Mutations in a minibinder against Lactococcus adenylate kinase

The target was adenylate kinase from Lactococcus, possibly just one domain of the protein.

Target sequence: MKIVIIGDSGSGKSTLARKISEKNGIPVFHQDTVWLKTLSKEAVRESTQSFLFQNKGSWIIDGNYRDSIELKLPQADFVLWLQISPLKALYRVIIRSIKRRMGKRKPDIPEDFTEKFDKEWLEFLNYVWHSPKRNKISLGEKIDEFDKWNQTYVIRNKKDKDNAIKIIHTAYYFDKNKKRMSA

The site lay mainly on the target's C-terminal helices and a neighbouring strand. It combined a nonpolar patch (Phe78, Tyr153, Ile167, Ala171, Phe174) with polar and charged residues such as Asn150, Asp160, Asp175 and Lys178. The starting binder, a 73-residue protein with three helices, met it mostly through helices 1 and 2.

Starting binder: SEEAEEELDREIAKELIEGAEAAMKNPDPEERRREVQSFIVLMEYYSGKSKRLKEAFADPLKKAKEFQKKVAA

Folding the sequences together gives this model.
Amino acid sequence: MKIVIIGDSGSGKSTLARKISEKNGIPVFHQDTVWLKTLSKEAVRESTQSFLFQNKGSWIIDGNYRDSIELKLPQADFVLWLQISPLKALYRVIIRSIKRRMGKRKPDIPEDFTEKFDKEWLEFLNYVWHSPKRNKISLGEKIDEFDKWNQTYVIRNKKDKDNAIKIIHTAYYFDKNKKRMSA
Amino acid sequence: SEEAEEELDREIAKELIEGAEAAMKNPDPEERRREVQSFIVLMEYYSGKSKRLKEAFADPLKKAKEFQKKVAA
């Protein structure tokens, strides 16, 4: 059972991946862990290849990483796609901005991104408002390229997330029963 | 045994086909979308596991996918 988890930053991809891994005993790789350590797309690609070499049976890969997606998406039995609403994306930016104003000032913050509510701030909010749509188009093009729409389950809320966990566990349960009955 | 495996495949087919049919009749649009898609991805997965299941799911998958397209539009 081979599971690809993709979606917007901060959508809960790694939490979902860990829950599925722990519940079903499936090895998981979090691509963001390598990205955050290295800031290298090549390092992410290489560690993804290494993980796939070590785990030829069942696996979970958590991450978008479109320039290495051909390593994982063609093999995927399930694609779990977390989609954040534009309102949630906007909320996160506003809360982050408020925290920066209320939080500790860093002495070396480049001058002057002042969190003013001016024309540039409104243009940035408009960019953030459309970010989930851009990500949907970009990742949708990859799903289309590899013909994986029929393996894709879209997650927009907590009920969708809980149901995705149930889908994987149902498949794991049936697979265990088939294997036991064949022995 | 092969006989036990064939019986399990029939049970999987029954559960997923009946589930998909029931899901398409759910009056709640959000639950309906969620449940129909659940059965599509499960039927796709098991269609890759055996020829028997692939044949059993051919028509139910076509119906469920057509249903989901109409709802998405």

All structures and binding changes here came from computation, and none was observed in an experiment. Each mutant was made from, and compared with, the template, meaning the best design up to that point. Residues numbered above 73 belong to the target and the rest to the binder, except for the target's Met1.

Mutant 1. Carrying Ala56→Glu, the binder was predicted to bind far better than the starting template. Neither residue at this helix 3 position made a lasting contact with the target, and the only change elsewhere was that Arg34 stopped packing against Asp160, while keeping their salt bridge. The contacts did not explain the gain. This mutant became the template.

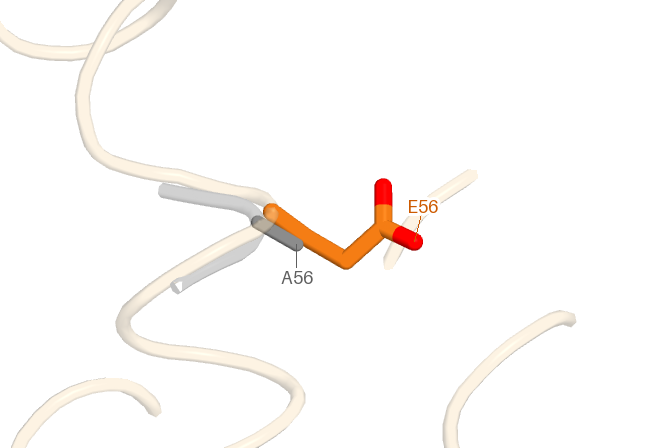
Ala56→Glu, with no target residue near enough to draw; close-ups show old side chains in gray, new ones in orange and target residues in blue. Throughout, dashed lines are the polar contacts of just the one model drawn; the description keeps to bonds found in a majority of the models.

Mutant 2. Computationally, the binder carrying Ser1→Val bound much less favorably than the template. The N-terminal serine had hydrogen-bonded to the backbone of target Met181, whereas valine only grazed Met181 and Ser182. Farther away, Tyr46 lost its hydrogen bond to Asp175. A small polar residue may have suited this exposed end better, though the penalty was large for so peripheral a contact. The template was kept.

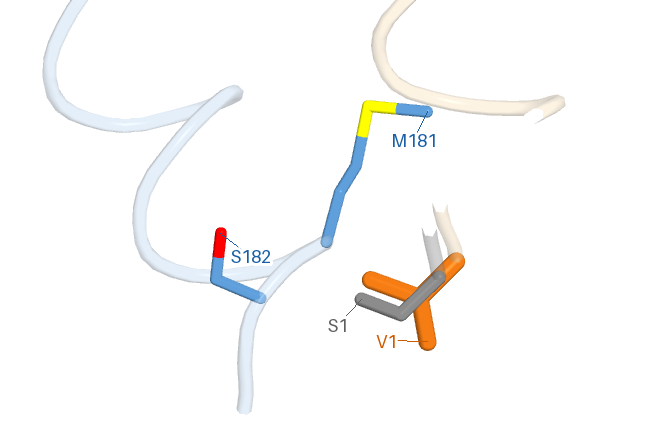
Ser1→Val beside target Met181 and Ser182.

Mutant 3. With Asp9→Gly, Glu44→Asp and Lys49→Tyr, predicted binding came out about equal to the template's. Glycine gave up helix 1's salt bridge from position 9 to target Lys178. On helix 2, Asp44 stayed against Asn150 and added a hydrogen bond to Gln151. Tyr49, replacing a lysine that had hardly reached Asp175, hydrogen-bonded to it and lay against Phe174 and Lys178. Gains and losses may have cancelled, and none of the mutations was retained.

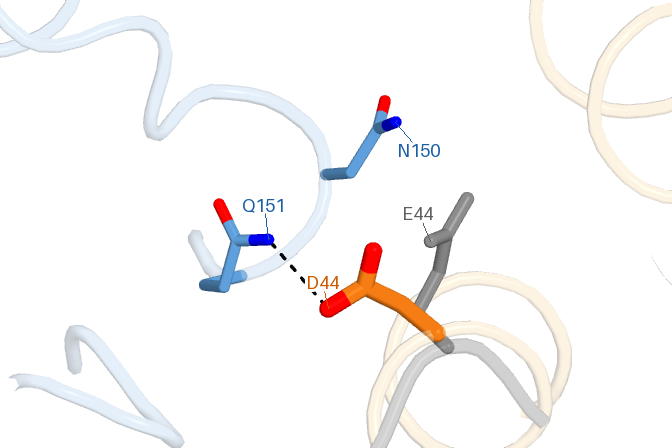
Glu44→Asp beside target Asn150 and Gln151.

Mutant 4. Carrying Ser1→Leu and Tyr46→His, the binder was impaired in predicted binding. Like valine, leucine lost the hydrogen bond to target Met181. Tyr46, on helix 2, had rested on Ala171 and Phe174 and hydrogen-bonded to Asp175 and the Ala171 backbone, while the shorter histidine held none of these contacts. Either mutation could have caused the loss, and both were discarded.

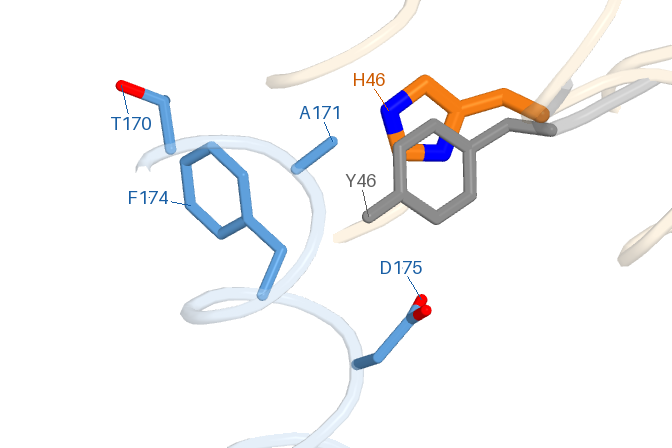
Tyr46→His with target Thr170, Ala171, Phe174 and Asp175.

Mutant 5. In the model, the binder carrying Asn26→Ile bound unfavorably compared with the template. This position, in the loop before helix 2, had no stable target contact with either side chain. Helix 1 gained contacts with Met181 and Ser182 and lost Glu15's contact with Phe174, which offered no clear explanation. The template stayed.

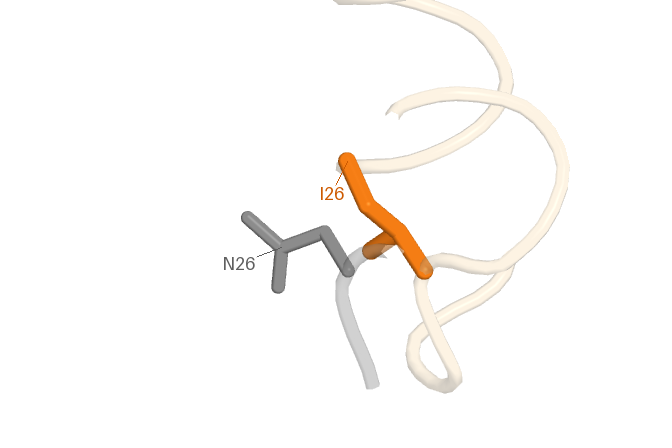
Asn26→Ile, with no target residue within drawing range.

Mutant 6. With Arg34→Ala, Leu42→Val and Tyr45→Asn, computed binding came out far weaker, and the binder could not be placed reliably on the target. In the template, Arg34 formed a salt bridge with Asp160, Leu42 covered Ile167 and Ala171, and Tyr45 lay across Asp77, Phe78 and Ala171 while hydrogen-bonding to Asp175. Shortening all three probably removed much of helix 2's grip, but their shares could not be separated. The mutant was dropped.

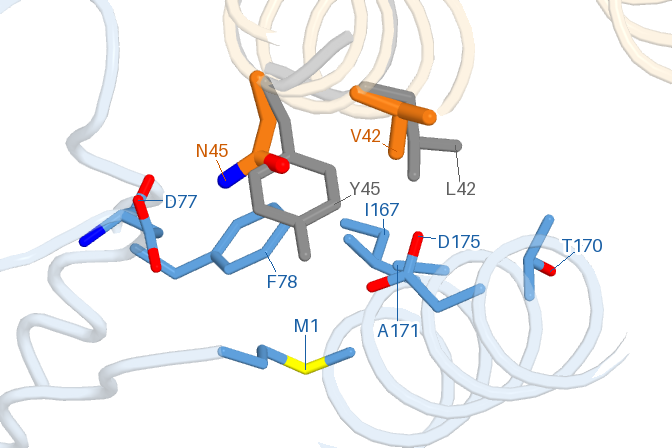
Tyr45→Asn and Leu42→Val laid onto the template's pose, near target Asp77, Phe78, Ile167, Ala171 and Asp175.

Mutant 7. Carrying Tyr45→Glu alone, the binder was severely impaired in predicted binding, again with no trustworthy binding geometry. Glutamate removed the ring that had covered target Phe78 and Ala171, and would have put a negative charge near Asp77 and Asp175. Lost packing and charge repulsion were both plausible causes. Tyr45 was retained.

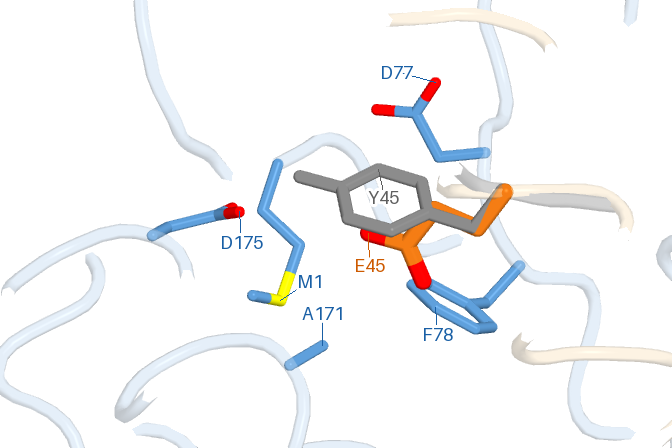
Tyr45→Glu laid onto the template's pose, among target Met1, Asp77, Phe78, Ala171 and Asp175.

Mutant 8. Computationally, the binder carrying Leu8→Met, Leu42→Phe and Glu44→Lys bound far less favorably than the template. Leu8 had touched target Asn177 and Lys178, Leu42 had sat on Ile167 and Ala171, and Glu44 on Asn150. The mutant's placement was too uncertain to assign new contacts. Phenylalanine may have crowded the nonpolar patch, but the charge reversal or the methionine could also have been responsible. None was kept.

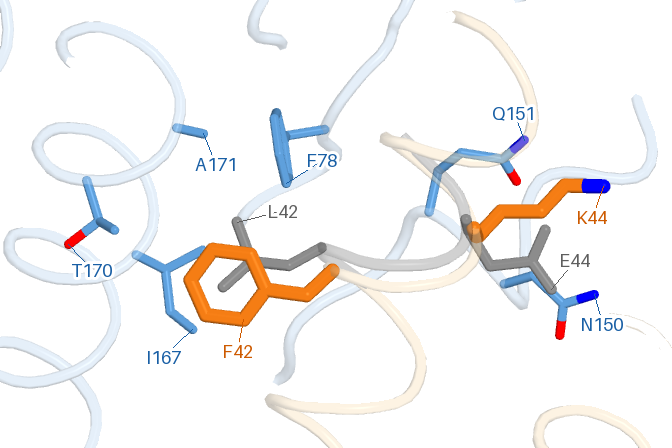
Leu42→Phe and Glu44→Lys with target Phe78, Asn150, Gln151, Ile167 and Ala171.

Mutant 9. With Leu8→Phe, Glu15→Ala and Arg34→Trp, predicted binding came out much weaker, and the model settled on no reliable complex. The helix 1 mutations altered residues that had touched target Asn177, Lys178 and Phe174. Tryptophan could not reproduce Arg34's salt bridge with Asp160 and brought a rigid ring to a polar region. That was a likely cost, though not an isolated one. The template was unchanged.

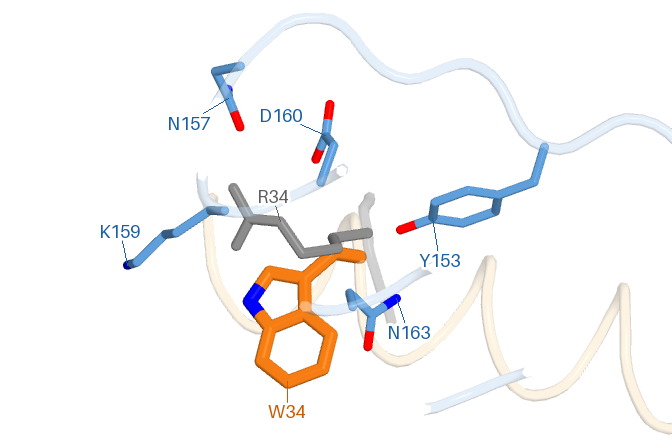
Arg34→Trp with target Tyr153, Asn157, Lys159, Asp160 and Asn163.

Mutant 10. Carrying Asn26→Ile, Glu44→Ser and Lys65→Leu, the binder was improved in predicted binding. Where glutamate had only rested against target Asn150, Ser44 also hydrogen-bonded to its backbone. On helix 3, Leu65 packed against Asn150, which lysine had merely brushed. Ile26 still made no contact and had been unfavorable alone, so the closer fit around Asn150 was the likelier source of the gain. All three mutations entered the template.

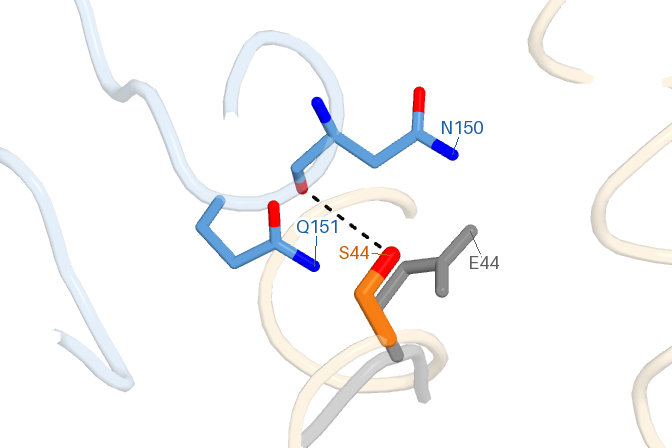
Glu44→Ser beside target Asn150 and Gln151.

Mutant 11. In the model, the binder carrying Ile12→Leu, Arg34→Gln and Val41→Gln bound very unfavorably compared with the new template. Leu12 preserved the contact with target Phe174. Gln34 reduced the Asp160 salt bridge to a hydrogen bond. Gln41, in the middle of helix 2, gained hydrogen bonds to the backbone of Asn150 and Thr152 but lost valine's contact with Phe78, and Ser38 let go of Asn163 and Ile167. The new polar bonds apparently could not repay these losses, and the mutant was set aside.

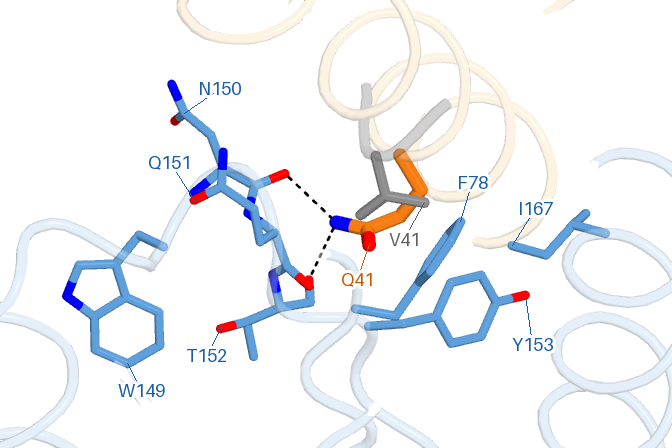
Val41→Gln among target Phe78, Asn150, Gln151, Thr152, Tyr153 and Ile167.

Mutant 12. With Val41→Leu and Ser44→Gln, computed binding came out far weaker than the template's. Leu41 still touched target Gln151 and Tyr153 but, like glutamine before it, missed Phe78. Gln44 lost serine's hydrogen bond to the Asn150 backbone. The longer side chains may have kept helix 2 from seating closely, although neither was tested alone. Val41 and Ser44 stayed.

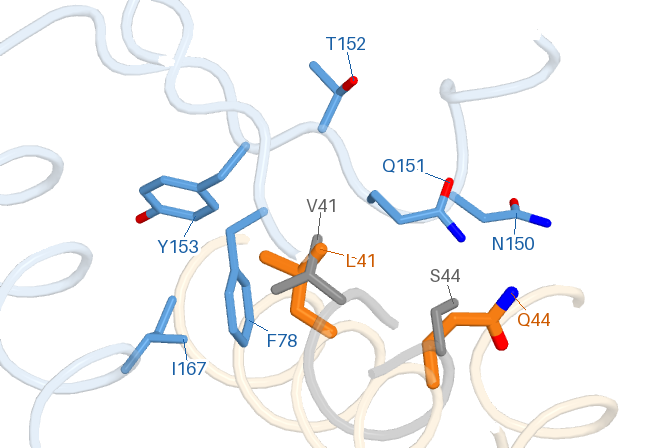
Val41→Leu and Ser44→Gln with target Phe78, Asn150, Gln151 and Tyr153.

Mutant 13. Carrying Arg33→His and Pro60→Phe, the binder showed improved predicted binding. Arg33, early in helix 2, had formed a salt bridge with target Asp160 but also sat against the like-charged Arg156. Neither His33 nor either residue at position 60 held a target contact. Elsewhere, Arg34 gained a backbone hydrogen bond with Tyr153, and Tyr45 packed on Ala171. Relief of repulsion, or removal of a helix-disrupting proline from helix 3, could have helped. Both mutations were carried forward.

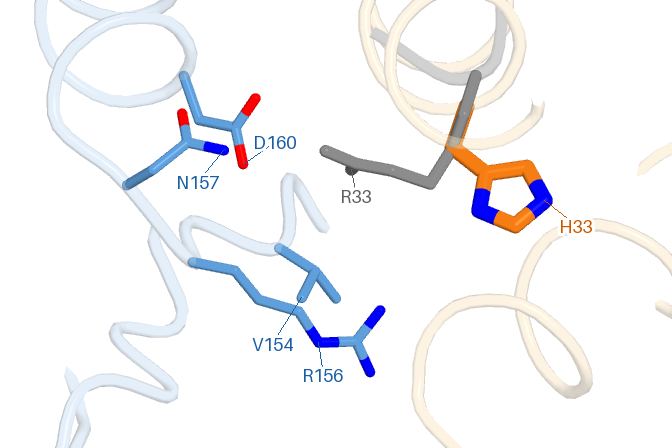
Arg33→His near target Val154, Arg156, Asn157 and Asp160.

Mutant 14. Computationally, the binder carrying Tyr45→Phe bound comparably to the template. Phenylalanine lost the hydrogen bond to target Asp175 but kept the packing against Met1, Asp77, Phe78, Ala171 and Asp175. Set beside mutant 7, this suggested that the ring mattered much more than the hydroxyl. The template kept its tyrosine.

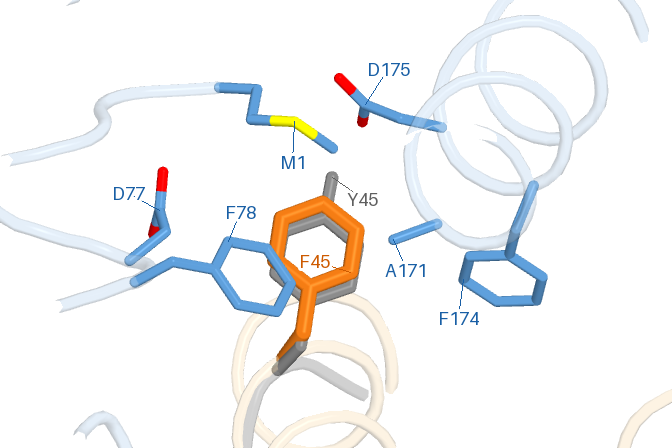
Tyr45→Phe among target Met1, Asp77, Phe78, Ala171, Phe174 and Asp175.

Mutant 15. With Glu30→Asn, Arg34→Lys and Gln68→Glu, predicted binding came out much weaker. Asn30 lost glutamate's hydrogen bond to target Asn157. Lys34, despite keeping the positive charge, left Asp160 for Tyr153 and the Val154 backbone. On helix 3, Gln68 had packed on Trp149 and hydrogen-bonded to the backbone of Trp149 and Thr152. Glu68 did neither, perhaps because a carboxylate cannot donate hydrogen bonds. With contacts lost at every mutated position, no single cause stood out, and the template remained.

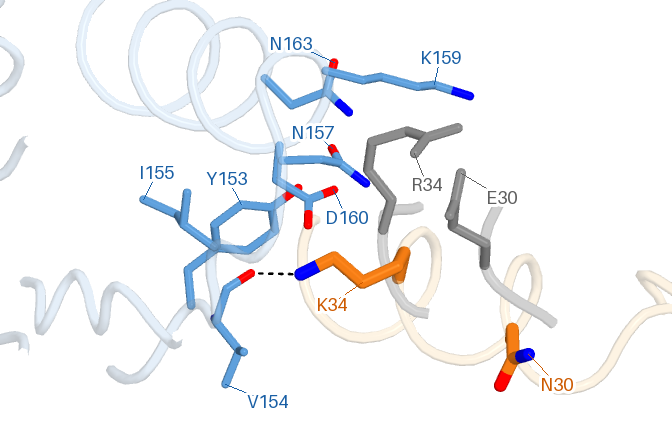
Arg34→Lys and Glu30→Asn with target Tyr153, Val154, Asn157, Lys159, Asp160 and Asn163.

Mutant 16. Carrying Gln68→Arg and Ala72→Gly, the binder was predicted to bind less well than the template. Arginine, also a hydrogen-bond donor, preserved glutamine's contacts with target Trp149 and Thr152. Ala72 had nestled against Trp81 and Trp149 and made a backbone hydrogen bond with Gln83, whereas glycine scarcely reached the tryptophans. Losing the methyl group and loosening the end of helix 3 seemed the likelier cause, though this was not isolated. Neither mutation was kept.

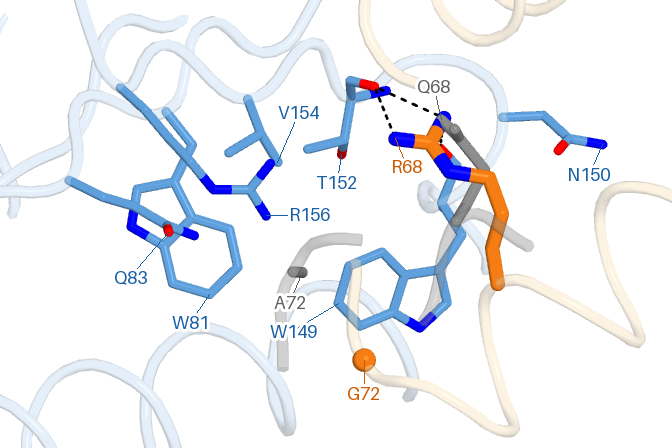
Gln68→Arg and Ala72→Gly with target Trp81, Gln83, Trp149 and Thr152.

The best design overall was mutant 13, which combined Asn26→Ile, Arg33→His, Glu44→Ser, Ala56→Glu, Pro60→Phe and Lys65→Leu. It had a confidently modelled interface and was predicted to bind far better than the starting binder.

Final binder: SEEAEEELDREIAKELIEGAEAAMKIPDPEERHREVQSFIVLMSYYSGKSKRLKEEFADFLKKALEFQKKVAA

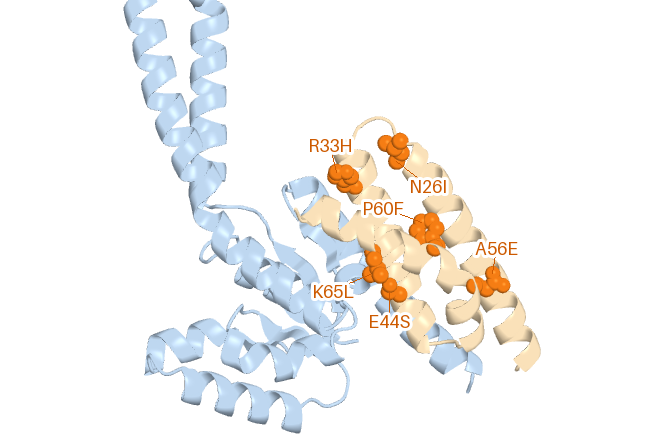
The final complex, with the target in pale blue, the binder in pale orange and side chains that differ from the start as orange spheres.

The predictions favored an interface carried by binder helix 2. The clearest preference was for an aromatic ring, tyrosine or phenylalanine, at position 45 over target Phe78 and Ala171. Evidence from combined mutations also favored arginine at 34 to reach Asp160, a compact valine at 41 against Phe78 and Tyr153, leucine at 42 on Ile167, serine at 44 by the Asn150 backbone, and tyrosine at 46 on Phe174. On helix 3, it pointed to a hydrogen-bond donor at 68 for the Trp149 and Thr152 backbone, and alanine at 72 against Trp81 and Trp149.

The predictions disfavored an acid at position 45 and a nonpolar residue at position 1. Less certainly, they argued against replacing Arg34, enlarging residue 41 or 42, or placing a positive charge next to target Arg156. Positions 26 and 56 shifted predicted binding without touching the target, so contacts alone were an incomplete guide.